Researcher: The target is a DUF305 domain-containing protein, with this sequence: MNIMKTALATAIATLAFSAPALAQDAGFESPEQCTDMSAVGEMDHSAMGHDGPADDTGSESVDLDAMPEHVQENMRRMAITMPAMEEGMMREDADVAFACAMIAHHQGAIDMAQVLLEYGDDPQMIELAGEIIAAQVGEIDKMTAWLVENAE

The starting minibinder is: ETVFEEYARAILENPDFLSDPRFEPRLSYFLARRLRAGDRLPPEHRRALERLRAHDPEYVERFERRRASRR

The two are predicted to dock like this:
Amino acid sequence: MNIMKTALATAIATLAFSAPALAQDAGFESPEQCTDMSAVGEMDHSAMGHDGPADDTGSESVDLDAMPEHVQENMRRMAITMPAMEEGMMREDADVAFACAMIAHHQGAIDMAQVLLEYGDDPQMIELAGEIIAAQVGEIDKMTAWLVENAE
Amino acid sequence: ETVFEEYARAILENPDFLSDPRFEPRLSYFLARRLRAGDRLPPEHRRALERLRAHDPEYVERFERRRASRR
Repeated sequence: MNIMKTALATAIATLAFSAPALAQDAGFESPEQCTDMSAVGEMDHSAMGHDGPADDTGSESVDLDAMPEHVQENMRRMAITMPAMEEGMMREDADVAFACAMIAHHQGAIDMAQVLLEYGDDPQMIELAGEIIAAQVGEIDKMTAWLVENAE
Repeated sequence: ETVFEEYARAILENPDFLSDPRFEPRLSYFLARRLRAGDRLPPEHRRALERLRAHDPEYVERFERRRASRR
């Protein structure tokens, strides 16, 4: 019901041809309601100072290229979702902050589940990853719809 | 009722299901479970896999390659 009403299908029709491999890596962006504060000053990634790209392994950094592919992929995806979650939780309205941070958090969990599905082979973990994806995609849909209706 | 029947039908009948990044994680789960089904794959699921492969052959191949290299 919500899926049909979301009209995401309509918007996606224009992006049907832009889904190469790894669309999830380059494609995740927080809802626009989660960047309203950045519309005023745009997110200043330097001034935030928490951690630069999630790849702040500059101290005793390990060579990421030498790690297993699933480690590399998880780190690459987390570099996008972790900053988004931190930024989202800083929204002034607590309800908006919850939705924004949790959307990014859920995307990170979905990303890890997808990496498990590509690289793992344990039946119990694969089934759990599918359950995580199904539940958390639905929760992202709910929070996104709530933001559209309530956060302007 | 089963999630795989739901996903197979969506793959076959809903073009947005193949292209919308928000549905892509469900495709990953379908691939992970249906590529391993082998000869027991229901015809509808096999058609869905064929459509996925036609739509994004590199994506499907990644799952196949990793599965083959496990043994």

Modeller: All the structures and binding outcomes here are computed rather than measured.

Researcher: The first step pairs Asp16→Ala, in a binder loop, with Glu58→Lys in helix 4. Neither original residue keeps a contact with the target. What happens?

Modeller: The variant ranks worse, so the starting design remains our template, the best so far. No reliable pose emerges to explain why.

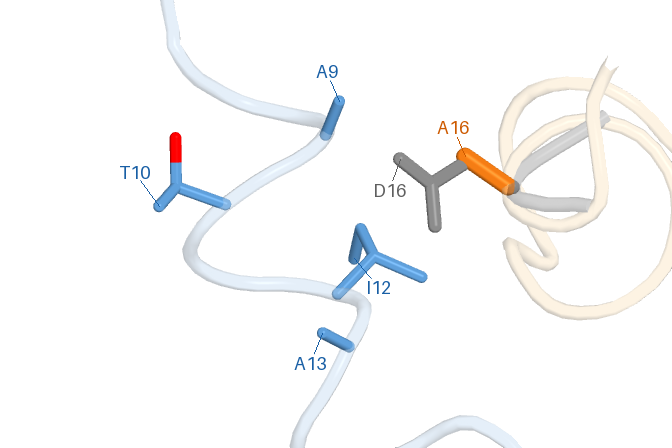
Asp16→Ala overlaid on the template's pose, with the old side chain gray, the new one orange, and target Ala9, Thr10, Ile12 and Ala13 blue. In every panel, a dashed line is a polar contact in that particular model; only those that persist from model to model count as bonds in the text.

Researcher: What about Ala32→Met with Glu58→Val? Ala32, in helix 2, rests against target Leu117.

Modeller: That ranks far worse, and the binder cannot be placed with confidence. Methionine may be too large for the space beside Leu117, though the valine could also contribute.

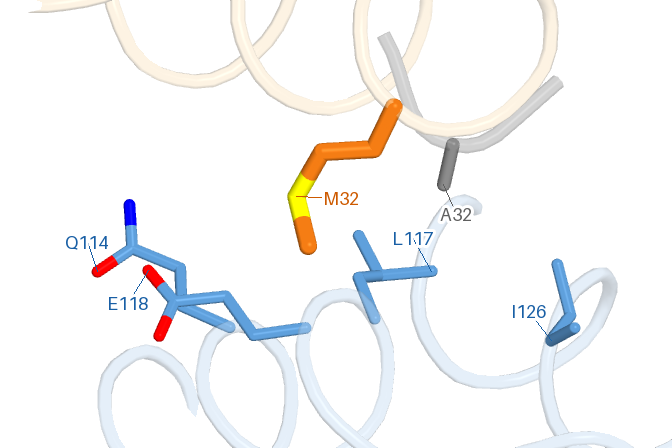
Ala32→Met with target Gln114, Leu117, Glu118 and Ile126.

Researcher: Next are Val3→Leu in helix 1 and Phe23→Asn in helix 2, both at positions without lasting target contacts.

Modeller: This pair ranks better and becomes the template. Leu3 meets target Gly130, Glu131 and Ala134, while Asn23 stays out of the interface. The pose shifts, adding packing against target Pro123, Glu127 and Glu118 but losing binder Glu24's hydrogen bond and Arg62's salt bridge. Leucine's longer reach plausibly helps, although its effect is not isolated.

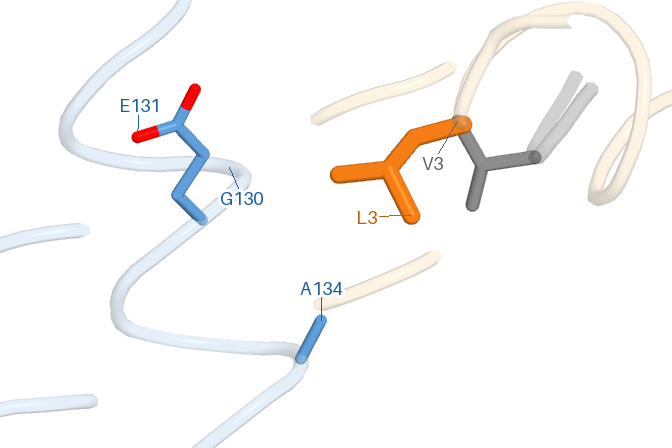
Val3→Leu with target Gly130, Glu131 and Ala134.

Researcher: And Tyr7→Phe with Arg66→Gln? Tyr7, in helix 1, grazes target Ala134. Arg66, in helix 4, forms a salt bridge with target Glu118 and lies against Tyr119, near the target's similarly charged Arg77.

Modeller: The result ranks worse. Phe7 still grazes Ala134 and Gln66 keeps Tyr119, but the Glu118 bridge goes. The binder moves, and its Arg70 also loses a bridge to target Asp121. Those charge pairs probably outweigh any repulsion from Arg77.

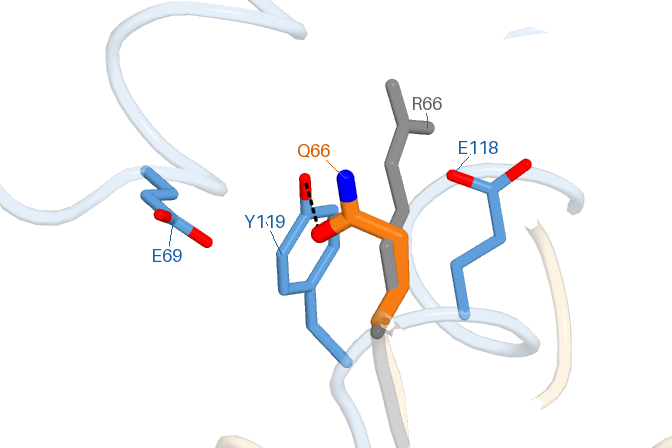
Arg66→Gln with target Glu69, Glu118 and Tyr119, the old binder overlaid on the new pose.

Researcher: How do Arg36→Ser and Phe63→Leu fare? Arg36, in helix 2, touches target Pro123 and Ile126 and hydrogen-bonds to Asp121's backbone. Phe63, in helix 4, covers target Leu117 and Glu118.

Modeller: They rank about the same, and the template stays. Ser36 only brushes Ile126, and Leu63 retains just Glu118. In the shifted pose, binder Arg62 and Arg66 gain salt bridges to target Glu118 and Glu69 respectively, perhaps offsetting the lost packing.

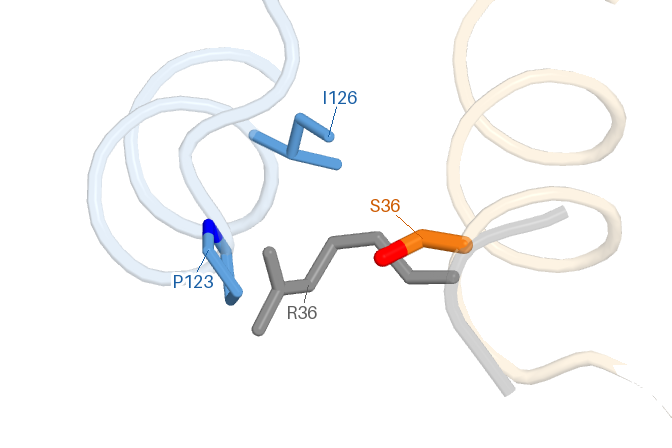
Arg36→Ser with target Pro123 and Ile126, the old binder overlaid on the new pose.

Researcher: Take Arg22→Gln and Arg26→Phe, in helix 2. Arg22 pairs with target Asp141, and Arg26 leans on target Val137.

Modeller: Together they rank worse. Phe26 reaches target Ile133 as well as Val137, but Gln22 loses Asp141, and binder Arg36 loses its backbone hydrogen bond. The added hydrophobic contact apparently cannot repay those losses.

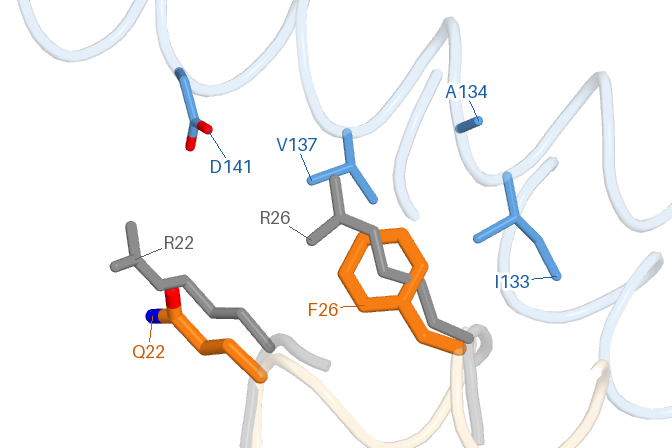
Arg26→Phe and Arg22→Gln with target Ile133, Ala134, Val137 and Asp141.

Researcher: What of Pro25→Val with Arg70→Gln? Pro25, in helix 2, nestles against target Ile110, Gln114 and Ile133. Arg70, in the tail, bridges to target Asp121 and hydrogen-bonds to Tyr119's backbone.

Modeller: This variant ranks worse than the template. Val25 loses Gln114, and Gln70 merely rests on Tyr119. As the pose shifts, binder Arg66 and Arg67 lose salt bridges too, so weakened charge pairing is a likely contributor.

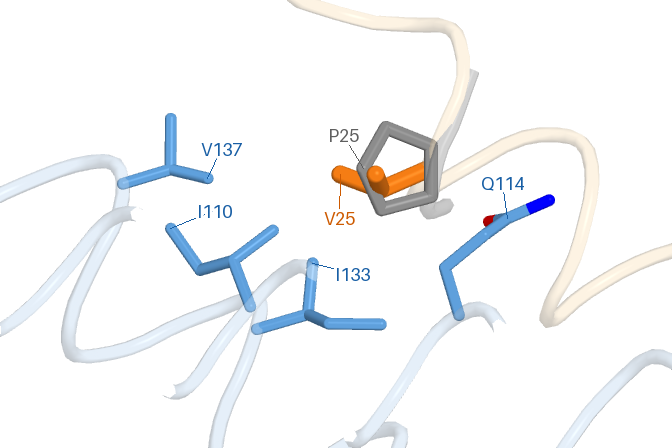
Pro25→Val with target Ile110, Gln114, Ile133 and Val137.

Researcher: Suppose Arg33→Trp, in helix 2, accompanies Arg66→Gln. These arginines pair with target Glu127 and Glu118 respectively.

Modeller: The ranking is worse. Trp33 only skims Glu127, and Gln66 keeps target Tyr119 without the bridge. Some contacts appear elsewhere, but neutral side chains seem poor replacements opposite these acids.

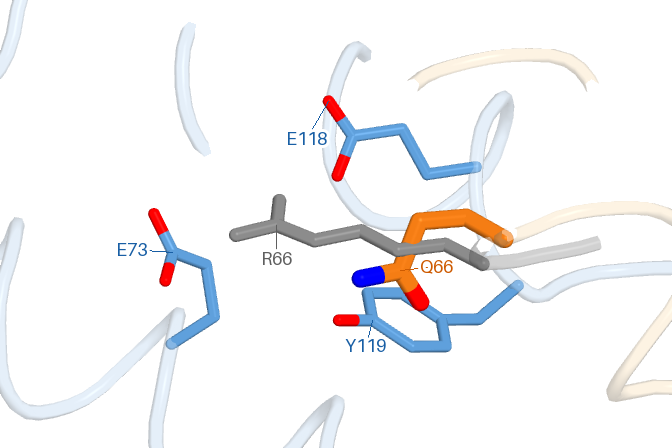
Arg66→Gln with target Glu73, Glu118 and Tyr119.

Researcher: And Arg33→Tyr with Arg70→Lys, changing the partners of target Glu127 and Asp121?

Modeller: It ranks worse. The pose moves, Tyr33 holds no contact, and Lys70 scarcely reaches target Tyr119 and Asp121. Charge alone may not replace arginine's reach and hydrogen bonding, though losing the Glu127 bridge could equally explain the drop.

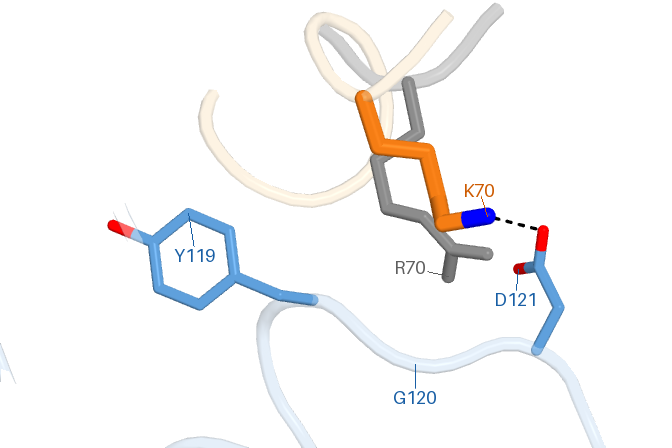
Arg70→Lys with target Tyr119, Gly120 and Asp121, the old binder overlaid on the new pose.

Researcher: Tyr59→Phe is a single substitution in helix 4, where the tyrosine lightly touches target Gln114.

Modeller: It ranks better and is carried forward. Phe59 has no persistent target contact, and binder Arg36 and Arg70 lose hydrogen bonds to the target backbone, so the contacts do not explain the gain.

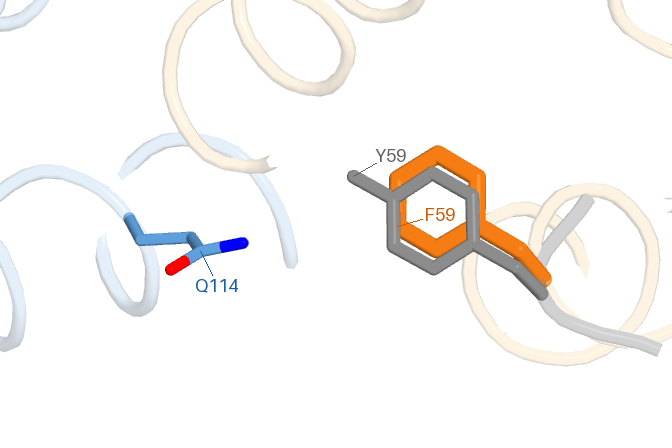
Tyr59→Phe with target Gln114.

Researcher: What follows from Arg22→Gln with Ser28→Pro? Arg22 bridges to target Asp141. Ser28, in helix 2, hydrogen-bonds to target Gln114 and touches Leu117.

Modeller: That combination ranks worse. Gln22 touches Asp141 without a salt bridge, Pro28 keeps only Leu117, and binder Pro25 trades its usual packing for target Val137 and a backbone hydrogen bond to Gln114. Proline lacks serine's hydroxyl and may also distort the helix.

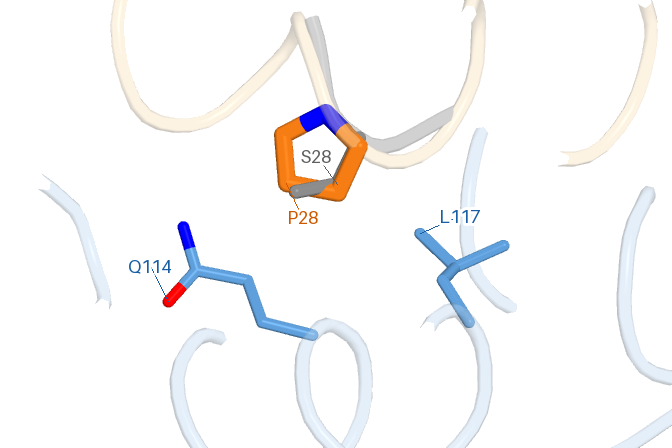
Ser28→Pro with target Gln114 and Leu117.

Researcher: Consider Pro25→Met and Arg62→Asn. Pro25 sits against target Ile110, Gln114 and Ile133, while Arg62, in helix 4, now has no regular partner.

Modeller: These rank far worse, with no dependable pose. Since the valine variant also fell, I suspect this spot suits compact proline, but neither step changes it alone.

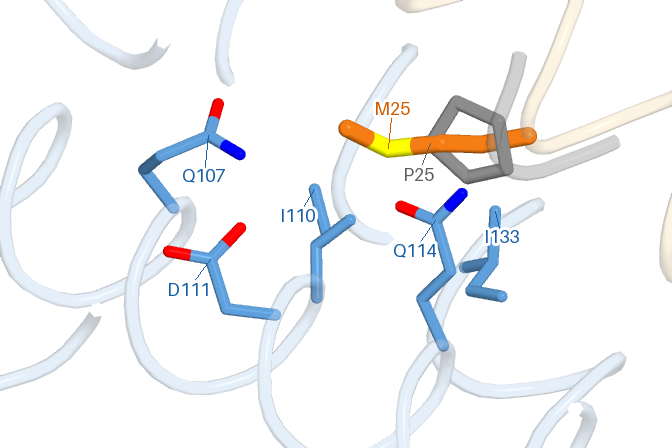
Pro25→Met with target Gln107, Ile110, Asp111, Gln114 and Ile133.

Researcher: How about Glu24→Met with Phe63→Thr? Glu24, in helix 2, grazes target Gln114, and Phe63 lies over target Leu117 and Glu118.

Modeller: The design ranks far worse. Met24 still only grazes Gln114, while Thr63 loses contact and the pose shifts. Leucine was tolerated at 63 in another pairing, so threonine may be too small and polar.

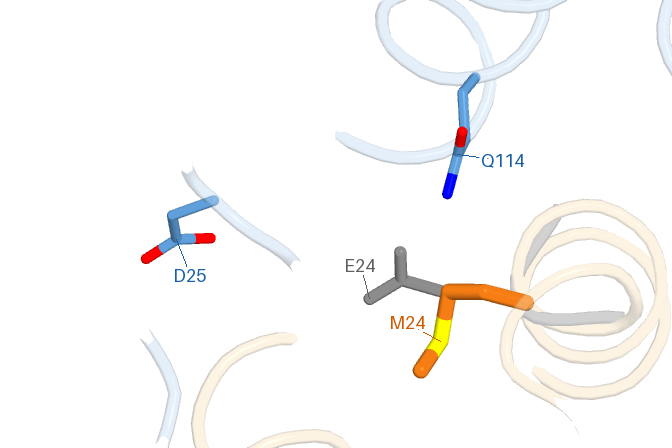
Glu24→Met with target Asp25 and Gln114.

Researcher: Next come Tyr29→Phe and Arg36→Leu, in helix 2. Tyr29 contacts target Leu117 and Gly130 and hydrogen-bonds to Glu127. Arg36 now touches target Pro123 and bridges to Glu127.

Modeller: This step ranks far better, giving a new template. Phe29 keeps Leu117 and Gly130, Leu36 keeps Pro123, and both gain target Ile126. Binder Arg70 also regains its bond to target Tyr119's backbone. Both polar links to Glu127 are gone, suggesting that this patch prefers hydrophobic cover, though the credit cannot be divided between the substitutions.

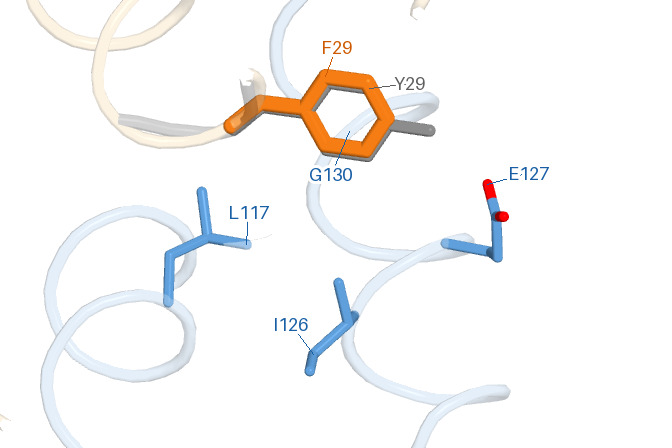
Tyr29→Phe with target Leu117, Ile126, Glu127 and Gly130, the old binder overlaid on the new pose.

Researcher: And Arg26→Lys with Arg67→Tyr? Arg26 rests on target Val137. Arg67, in helix 4, bridges to target Asp121, touches Glu118 and hydrogen-bonds to the backbones of Leu117 and Gly120.

Modeller: They rank far worse. In a shifted pose, Lys26 only brushes target Ile133 and Val137, and Tyr67 skims target Leu117, Gly120 and Ile126. Tyrosine probably cannot stand in for arginine's charge and multiple hydrogen-bond donors, and the shorter lysine may add to the loss.

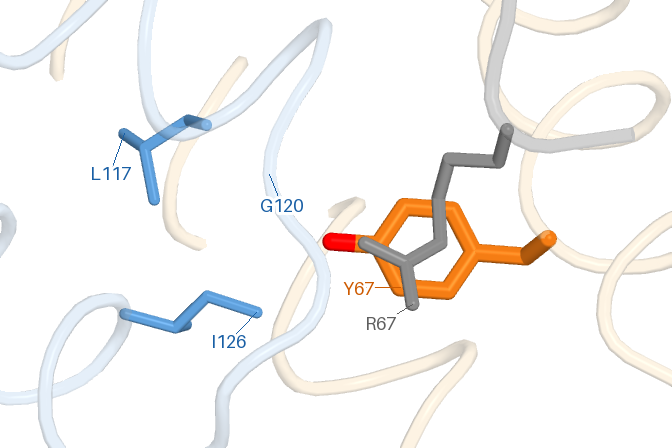
Arg67→Tyr with target Leu117, Gly120 and Ile126, the old binder overlaid on the new pose.

Researcher: What does Arg71→Leu do? This tail residue has no stable target contact.

Modeller: The ranking is essentially unchanged, so the template stays. Leucine finds no partner either, which probably explains the indifference.

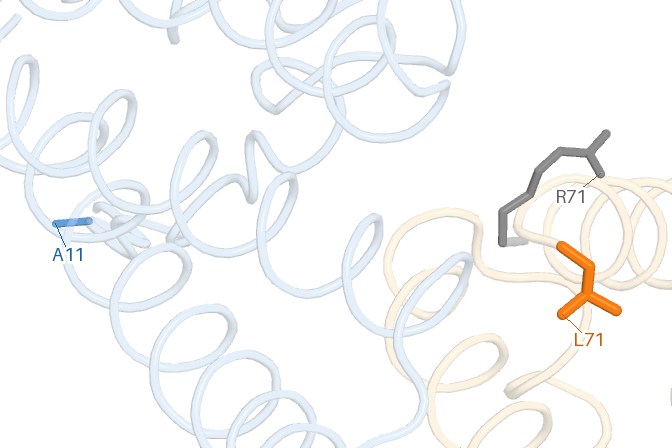
Arg71→Leu with target Ala11.

Researcher: Which design is best overall?

Modeller: The one carrying Val3→Leu, Phe23→Asn, Tyr29→Phe, Arg36→Leu and Tyr59→Phe. It ranks far better than the start and has a confidently predicted interface: ETLFEEYARAILENPDFLSDPRNEPRLSFFLARRLLAGDRLPPEHRRALERLRAHDPEFVERFERRRASRR

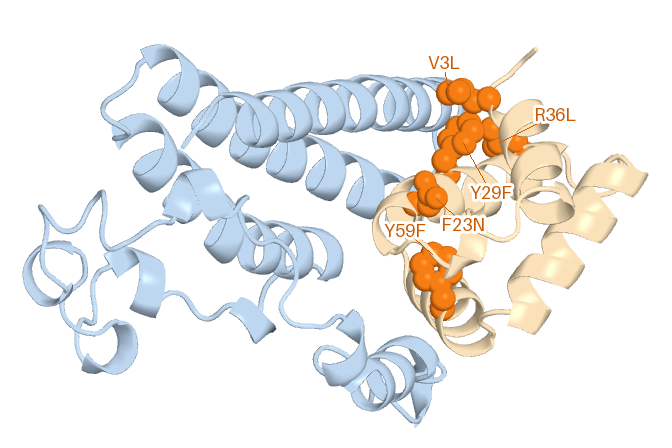
The final complex, with the target pale blue, the binder pale orange and side chains that differ from the start as orange spheres.

Researcher: So what does this target want from a binder?

Modeller: The predictions favor a hydrophobic center with charge pairs around it. Binder Phe29, Leu36, Phe63 and a small Ala32 cover the target's Leu117, Pro123 and Ile126 patch, while binder Leu3 reaches target Gly130 and Ala134. Compact Pro25 fits against target Ile110 and Ile133, Ser28 hydrogen-bonds to target Gln114, and Arg26 rests on target Val137. Phenylalanine is preferred to tyrosine at binder position 59.

Around that center, they favor arginines at binder positions 22, 33, 66, 67 and 70, facing target Asp141, Glu127, Glu118 and Asp121. They disfavor replacing those arginines, enlarging positions 25 or 32, or placing proline at 28 or a small polar residue at 63, though each of these cautions rests on paired substitutions.